# Reading a nanobody interface on cytidine deaminase

The target is a cytidine deaminase from Actinomycetes, an enzyme that converts cytidine to uridine.

Target sequence: MESGFPAAEGFPGAAAMLLADDTVLVGTAPEVLNAGVELCHETEPFCAAYRMGQRLVASICLARHPDGRYLVLNPCGVCRERLAIQGPGVMVAVAHPDDPTTPTWKRLKDVHLDYWVTPAE

Starting nanobody (VHH): QVQLQESGGGLVQPGGSLRLSCAASGRIFEIINMSWFRQAPGKEREFVAVAYWDDGYTFYADSVQGRFTVSRDDAKNTVYLQMNSLKPEDTAVYYCAILALDPDYRLYRYWGQGTQVTVSS

Predicted structure:
């Protein structure tokens, strides 16, 4: 039985999402043959929250560095877009500028500069 | 440091009503949500309801949907739980919880000490 993260060569990672009822969902990115069908770590818990009919409160993505530390990954543009349907106030973790193992939490709207959807419509 | 003070618990007959209050005090930079959980003897703590500070979103456990209403008073940093049509299975210690940011953008969960609600004839 192989232990550890599913990816052999990259920095393996996981995402965790907090739901409105305080449930924590976790996810990881499956290995694929074609990069065009890669999924983010966040996709699994995002889809589970949709199926469960609940709002996401907060999302964090982590990667394991080869030295054993867990680093906070800022959400990529695809993940920021995916989360937008949950509202501009969803909390996302970004790495502390002085310490990449320490999360700082921002509202999604504060990492969506000049975003194409305007809340006021 | 944040302190939570619940009030409003007590003994009530089946079919009756109670209103719980929970006031947050101390050093609060930004409230994300405030919520109610409950724990009956010999059972795990369970989610009851949540009120979000940003957009007024509320969410309820299935077991209380339609009978309980959560509301908030932003000026007082207070969340309320109106409990109607109470049943013996609603008997529990009710805990208030807050999810808040501190000034260093760390996300914290704080819990109140709880207030007893007993539904008995």
């Amino acid at each position: 039985m192989e232990s550890g993260f599913p990816a052999a060569e990259g920095f393996p990672g996981a995402a965790a999402m907090l739901l409105a009822d305080d449930t924590v969902l976790v996810g990881t990115a499956p290995e694929v043959l074609n990069a065009g069908v890669e999924l983010c770590h966040e996709t699994e818990p995002f889809c589970a929250a949709y199926r469960m009919g609940q709002r996401l409160v907060a999302s964090i993505c982590l990667a394991r560095h080869p030295d054993g530390r867990y680093l906070v990954l800022n959400p990529c543009g695809v993940c920021r877009e995916r989360l937008a349907i949950q509202g501009p106030g969803v909390m996302v973790a970004v790495a502390h500028p002085d310490d990449p193992t320490t999360p700082t939490w921002k509202r999604l709207k504060d990492v969506h500069l000049d975003y194409w959807v305007t809340p006021a419509e | 440091q944040v302190q939570l003070q619940e009030s409003g618990g007590g003994l009530v007959q089946p079919g009756g009503s109670l209103r719980l209050s929970c006031a947050a005090s101390g050093r609060i930079f930004e409230i994300i949500n405030m919520s109610w959980f409950r724990q009956a003897p010999g059972k795990e703590r369970e989610f009851v309801a949540v009120a979000y500070w940003d957009d007024g979103y509320t969410f309820y456990a299935d077991s209380v949907q339609g009978r309980f209403t959560v509301s908030r008073d932003d000026a007082k940093n207070t969340v309320y739980l109106q409990m109607n049509s109470l049943k013996p299975e609603d008997t529990a210690v009710y805990y208030c919880a807050i999810l808040a940011l501190d000034p260093d953008y760390r996300l914290y969960r704080y819990w109140g000490q709880g207030t007893q609600v007993t539904v008995s004839s």

Numbering runs sequentially along each chain rather than following an antibody scheme. The site on the target combines strand residues, including D22, V57, M91, W105 and R107, with loop residues such as A20, D21, Q54 and R55. Swaps always name binder residues. All structures and binding outcomes here are computed predictions, not measurements.

## Y108->R

Q: Is Y108->R predicted to be affinity-enhancing, affinity-reducing or neutral?

A: Affinity-enhancing, and it becomes the best design so far. Neither side chain at this CDR3 position touches the target steadily, so the effect is probably indirect. In CDR2, V50 now rests against target A20, and Y57 hydrogen-bonds to the backbone of target R55.

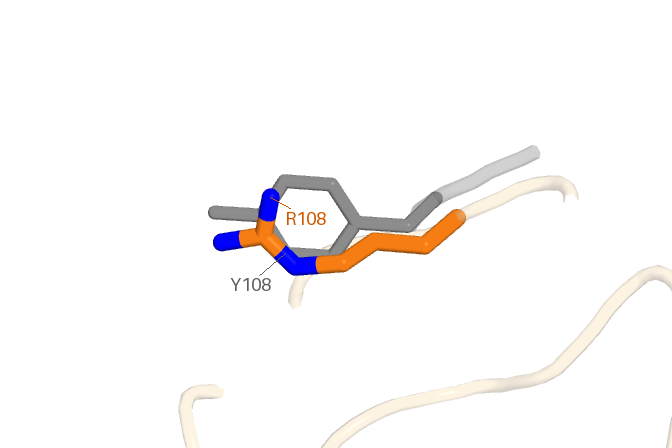
Y108->R, with the old side chain gray and the new one orange; target residues, blue in these close-ups, are too distant to appear. Only one of the repeated predictions is pictured each time, with dashes for its possible hydrogen bonds; a bond that most other predictions lack is treated as absent in the text.

## D54->N/Y57->F/Y105->F

Q: What happens to modelled binding with D54->N/Y57->F/Y105->F?

A: It gets weaker. In CDR2, neutral N54 loses the salt bridge to target R107, and F57, lacking a hydroxyl, loses the hydrogen bond to target R55. In CDR3, F105 keeps the tyrosine's contacts. The lost polar links are plausible causes, though neither is isolated.

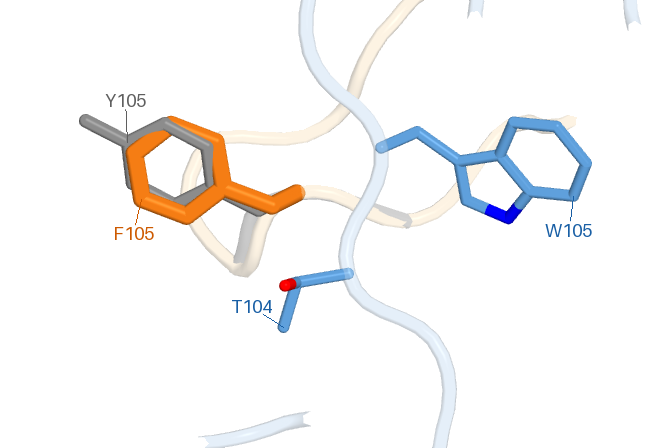
Y105->F beside target T104 and W105.

## N33->S/L101->I/L107->A

Q: What is the net predicted effect of N33->S/L101->I/L107->A?

A: A gain in binding, so all three carry forward. S33 in CDR1 only grazes target V57, as asparagine did. In CDR3, I101 and A107 keep their contacts with target M91 and W105, and I101 adds target K106. Binder I32 and Y52 also gain packing, suggesting a closer overall fit.

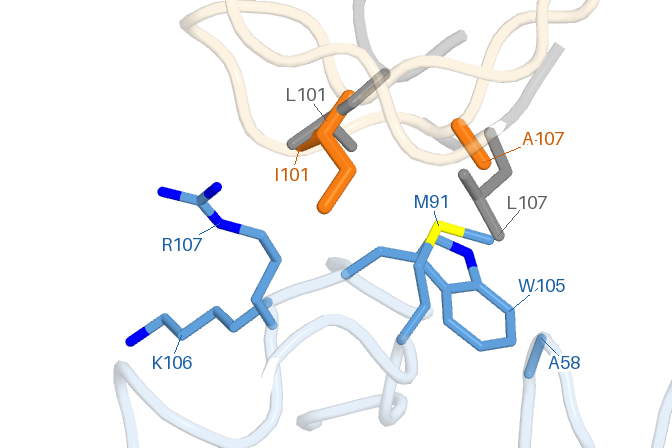
L101->I/L107->A near target M91, W105 and K106.

## A107->L

Q: Imagine the best design so far with only A107->L. How does its expected affinity compare?

A: It is lower. Leucine touches target W105 but loses M91, and the new packing by binder I32 and Y52 disappears. This reversal isolates position 107, where a small side chain seems to let the binder settle better.

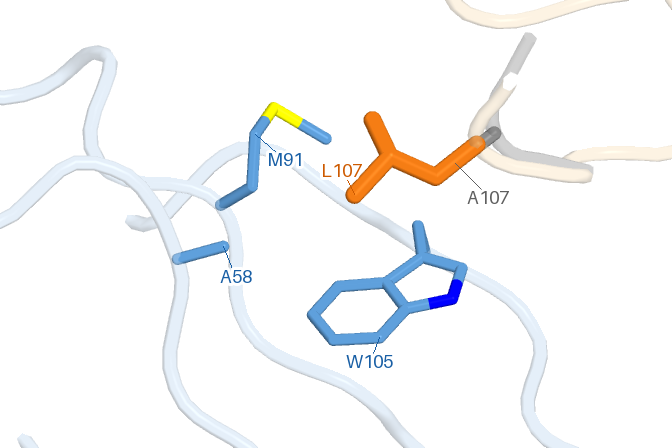
A107->L near target A58, M91 and W105.

## Y52->R/L99->A/Y105->D

Q: Does Y52->R/L99->A/Y105->D help or hurt predicted binding?

A: It hurts badly, leaving no reliable binding arrangement. Y52 in CDR2 had covered target A20, R55, L56 and V57 and made two backbone hydrogen bonds, while L99 in CDR3 lay against target V57 and M91. Losing that packing and putting arginine near target R55 may both matter, but the three swaps cannot be separated.

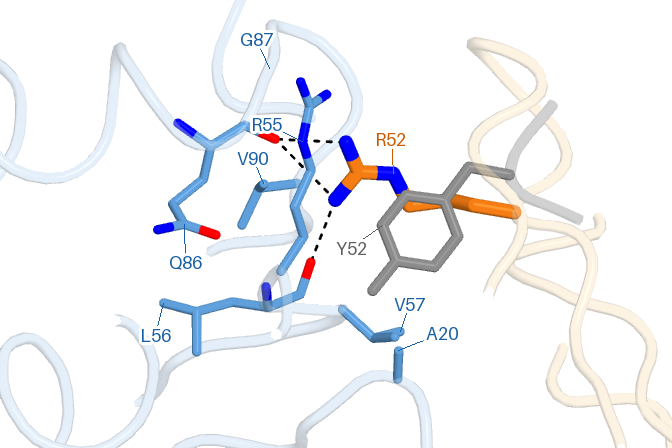
Y52->R with target A20, R55, L56 and V57.

## D55->N/L99->T/Y105->F

Q: How should we classify the predicted effect of D55->N/L99->T/Y105->F?

A: Strongly affinity-reducing, and the binder cannot be placed with confidence. Asparagine removes the charge that paired CDR2's D55 with target R55. Threonine offers less hydrophobic surface than L99 did to target V57 and M91. Either could contribute.

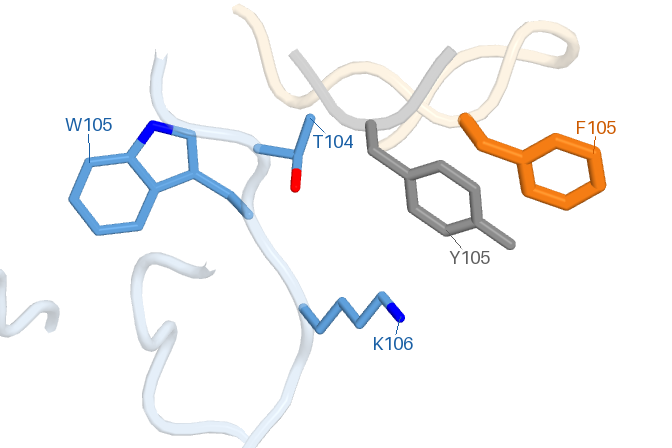
Y105->F, laid onto the earlier design's pose, beside target T104, W105 and K106.

## D54->F/F59->I

Q: What happens to predicted binding if we go with D54->F/F59->I?

A: It gets much weaker, with no dependable docking. Binder D54 had formed salt bridges with target R107 and K109, which phenylalanine cannot do. F59 in CDR2 had spanned target A20, D21 and Q54, a patch that may need a broad ring.

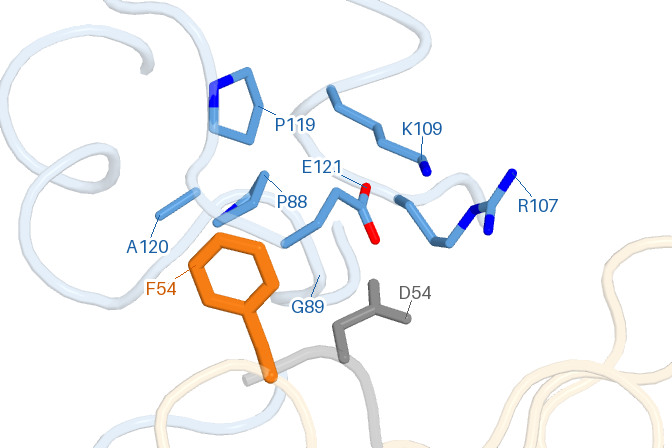
D54->F near target G89, R107 and K109.

## E30->D/I32->V/Y57->H

Q: What is the net effect of E30->D/I32->V/Y57->H in the model?

A: A loss in binding. In CDR1, the shorter D30 loses the salt bridge to target R107 yet stays near the like-charged target D110. V32 still meets target M91 and R107, while H57 loses the hydrogen bond to target R55. Reach may matter as much as charge.

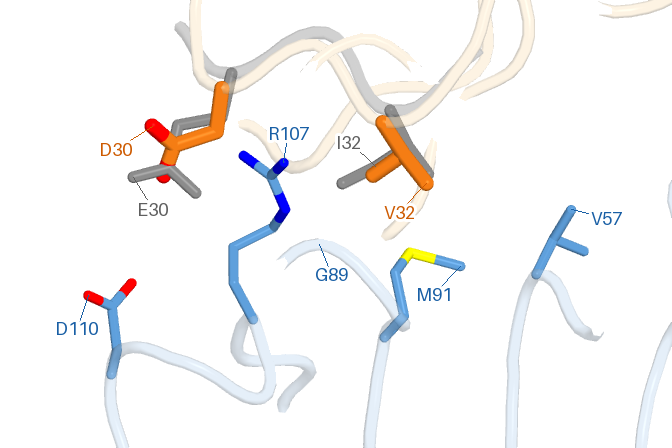
E30->D/I32->V near target M91, R107 and D110.

## I32->E/F59->T/A107->Y

Q: Suppose we make I32->E/F59->T/A107->Y. How does predicted affinity compare?

A: It is far lower. E32 gains a salt bridge to target R107 but gives up packing on target M91, and T59 no longer reaches target Q54. Y107 adds target A58, but brings bulk where leucine already fared poorly. The new contacts apparently cannot repay the lost fit.

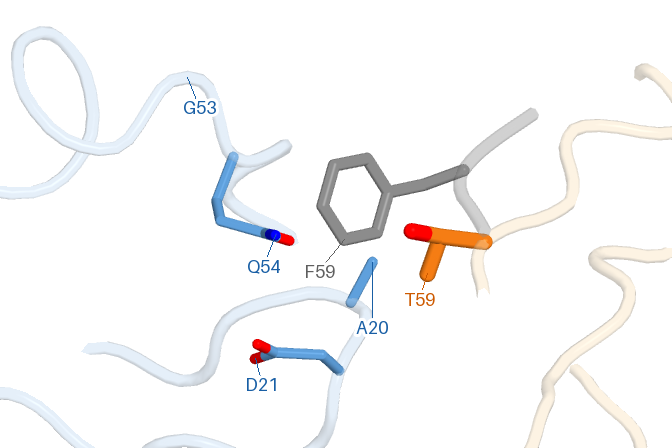
F59->T beside target A20, D21 and Q54.

## S33->T/I101->L

Q: Does S33->T/I101->L help or hurt modelled binding?

A: It helps, and both swaps join the best design so far. Threonine's extra methyl group plausibly turns a glancing touch on target V57 into steady packing. L101 keeps target M91 and W105 while releasing K106, and binder E30 is no longer close to target D110. Neither swap can claim the gain alone.

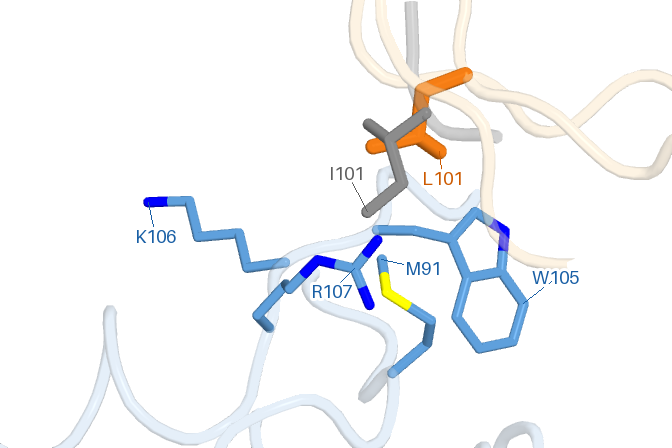
I101->L near target M91, W105 and K106.

## T33->S/L99->M

Q: Is T33->S/L99->M expected to enhance affinity, reduce it or leave it alone?

A: To reduce it. S33 loses target V57, and M99 loses leucine's light touch on target L18 and V57. Binder Y52 also lets go of target A20 and R55. Packing around target V57 may help hold its neighbours in place.

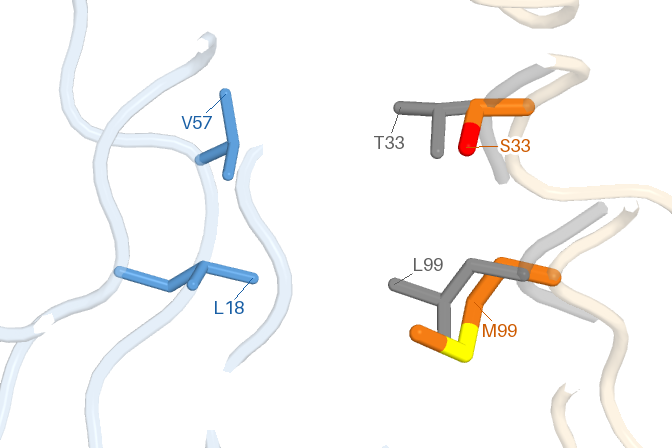
T33->S/L99->M near target L18 and V57.

## Y105->R

Q: What happens to computed binding with Y105->R?

A: It is roughly unchanged, so tyrosine stays. The backbone-to-backbone hydrogen bond with target W105 survives, and arginine adds another bond to that backbone without evident benefit.

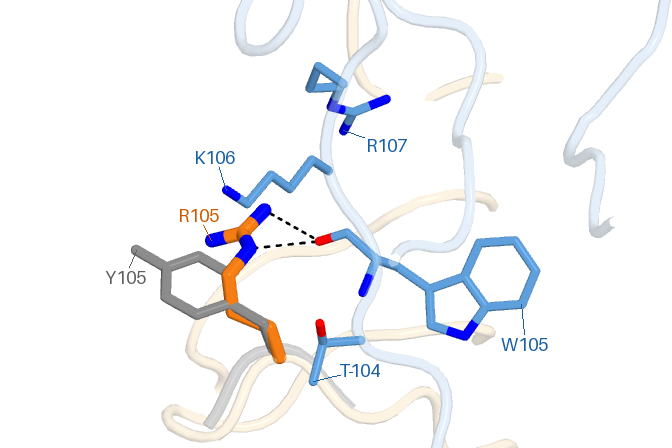
Y105->R beside target T104, W105, K106 and R107.

## Y105->F

Q: What is the net predicted effect of Y105->F alone?

A: Essentially none, and tyrosine again stays. F105 lies against target T104 and keeps the backbone bond to target W105. This position seems to work mainly through its backbone, which points to the other swaps in the earlier candidates containing Y105->F.

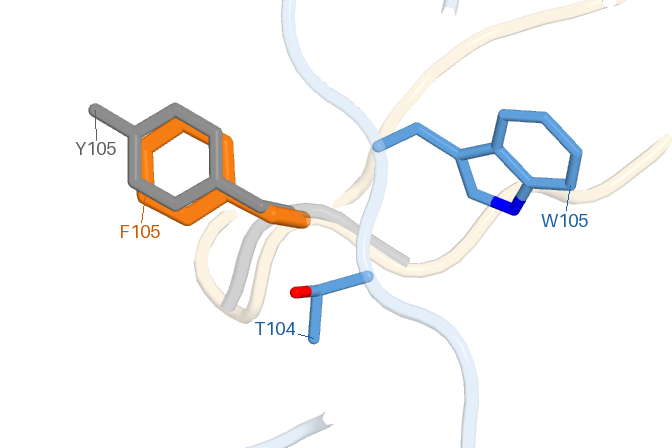
Y105->F next to target T104 and W105.

## Y52->T/L101->M

Q: Imagine a version differing only by Y52->T/L101->M. How does its modelled affinity compare?

A: It is lower. T52 keeps none of tyrosine's contacts with target A20, R55, L56 and V57, and M101 trades target M91 for R107. Binder F47 and F59 also lose target A20. The missing ring is the likelier cause, though it is not tested alone.

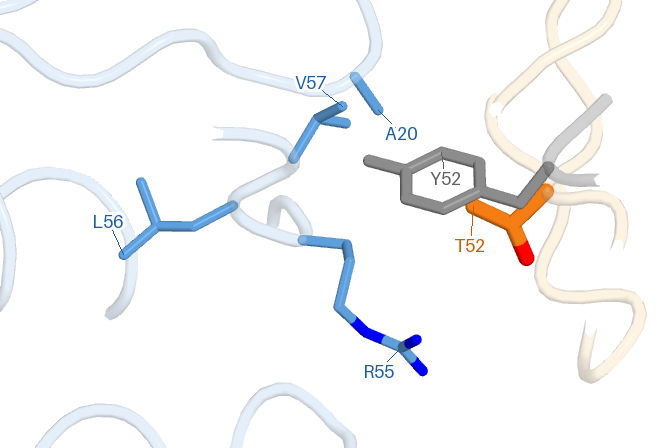
Y52->T with target A20, R55, L56 and V57.

## I31->M/Y57->D/F59->L

Q: Does I31->M/Y57->D/F59->L help or hurt, by prediction?

A: It hurts. M31 in CDR1 preserves a backbone hydrogen bond to target R107, and D57 replaces packing on target R55 with a salt bridge. L59 shifts to target R55, abandoning A20, D21 and Q54, while binder Y52 loses target A20 and L56. The added charge pair seems a poor substitute for aromatic coverage.

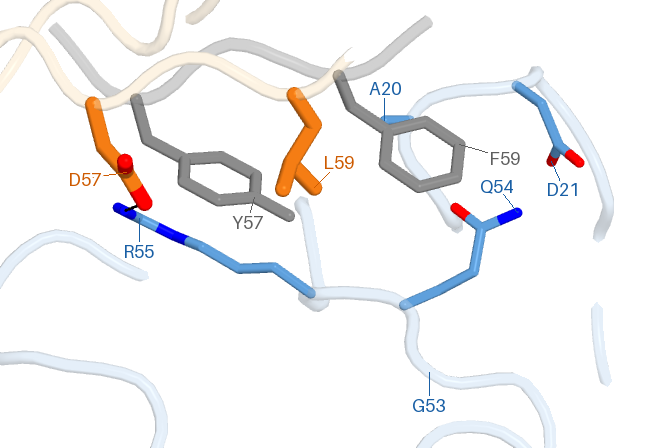
Y57->D/F59->L near target A20, D21, Q54 and R55.

## Y57->W

Q: How should we classify Y57->W for predicted affinity?

A: Affinity-reducing. Tryptophan keeps the contact with target R55 and extends to target A20 and Q54. The contacts do not explain the loss, and they show that touching more residues need not improve a design.

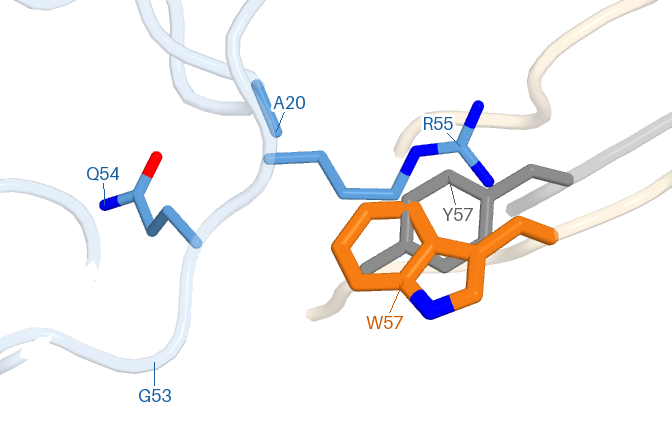
Y57->W beside target A20, Q54 and R55.

## V50->W

Q: What happens to expected binding if we go with V50->W?

A: It gets much weaker. Valine touches only target A20, whereas tryptophan also reaches target R55 and V57. Binder T33 loses target V57, and Y52 moves from target A20 and R55 toward G89 and V90. The large ring probably displaces well-seated neighbours.

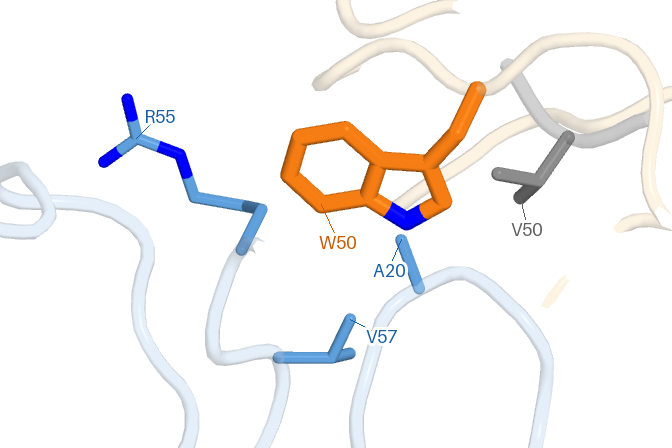
V50->W near target A20, R55 and V57.

## The resulting design

The best design overall comes from the S33->T/I101->L candidate and differs from the start by N33->T/L107->A/Y108->R. Its predicted binding is far better than the start's, although the modelled interface is only moderately confident.

Final sequence: QVQLQESGGGLVQPGGSLRLSCAASGRIFEIITMSWFRQAPGKEREFVAVAYWDDGYTFYADSVQGRFTVSRDDAKNTVYLQMNSLKPEDTAVYYCAILALDPDYRARRYWGQGTQVTVSS

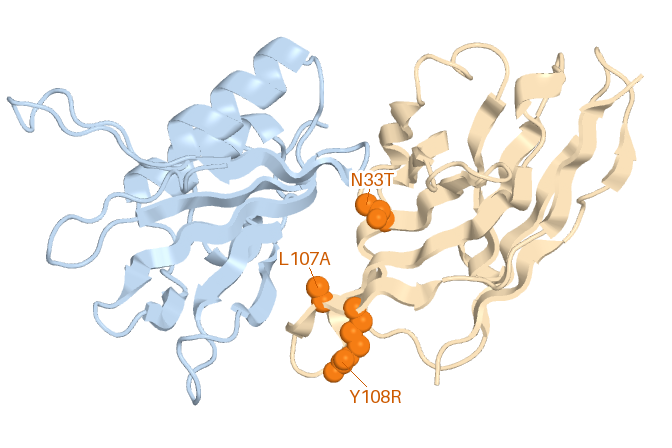
The whole final complex, with the target pale blue, the binder pale orange and side chains that differ from the start as orange spheres.

## What this target wants

The predictions favor an aromatic CDR2 face over the target's loops: binder Y52 across target A20 and R55 to V57, Y57 against target R55, and F59 over target A20, D21 and Q54. They favor modest side chains around target A20, V57 and M91, namely binder V50, T33, I32, L99 and L101. Framework F37 and F47 cover the target's A20 to D22 stretch.

Complementary charges complete the modelled interface. Binder E30 and D54 face target R107, binder D55 pairs with target R55, and binder R109 with target D22. Many of these preferences rest on combined swaps and remain tentative.

Single swaps give firmer predictions. They favor alanine over leucine at binder position 107 and arginine over tyrosine at 108, while 105 accepts tyrosine, phenylalanine or arginine with its backbone bond intact. The predictions argue against tryptophan at 50 or 57 and, less directly, against removing the CDR2 acids or trading snug packing for an extra salt bridge.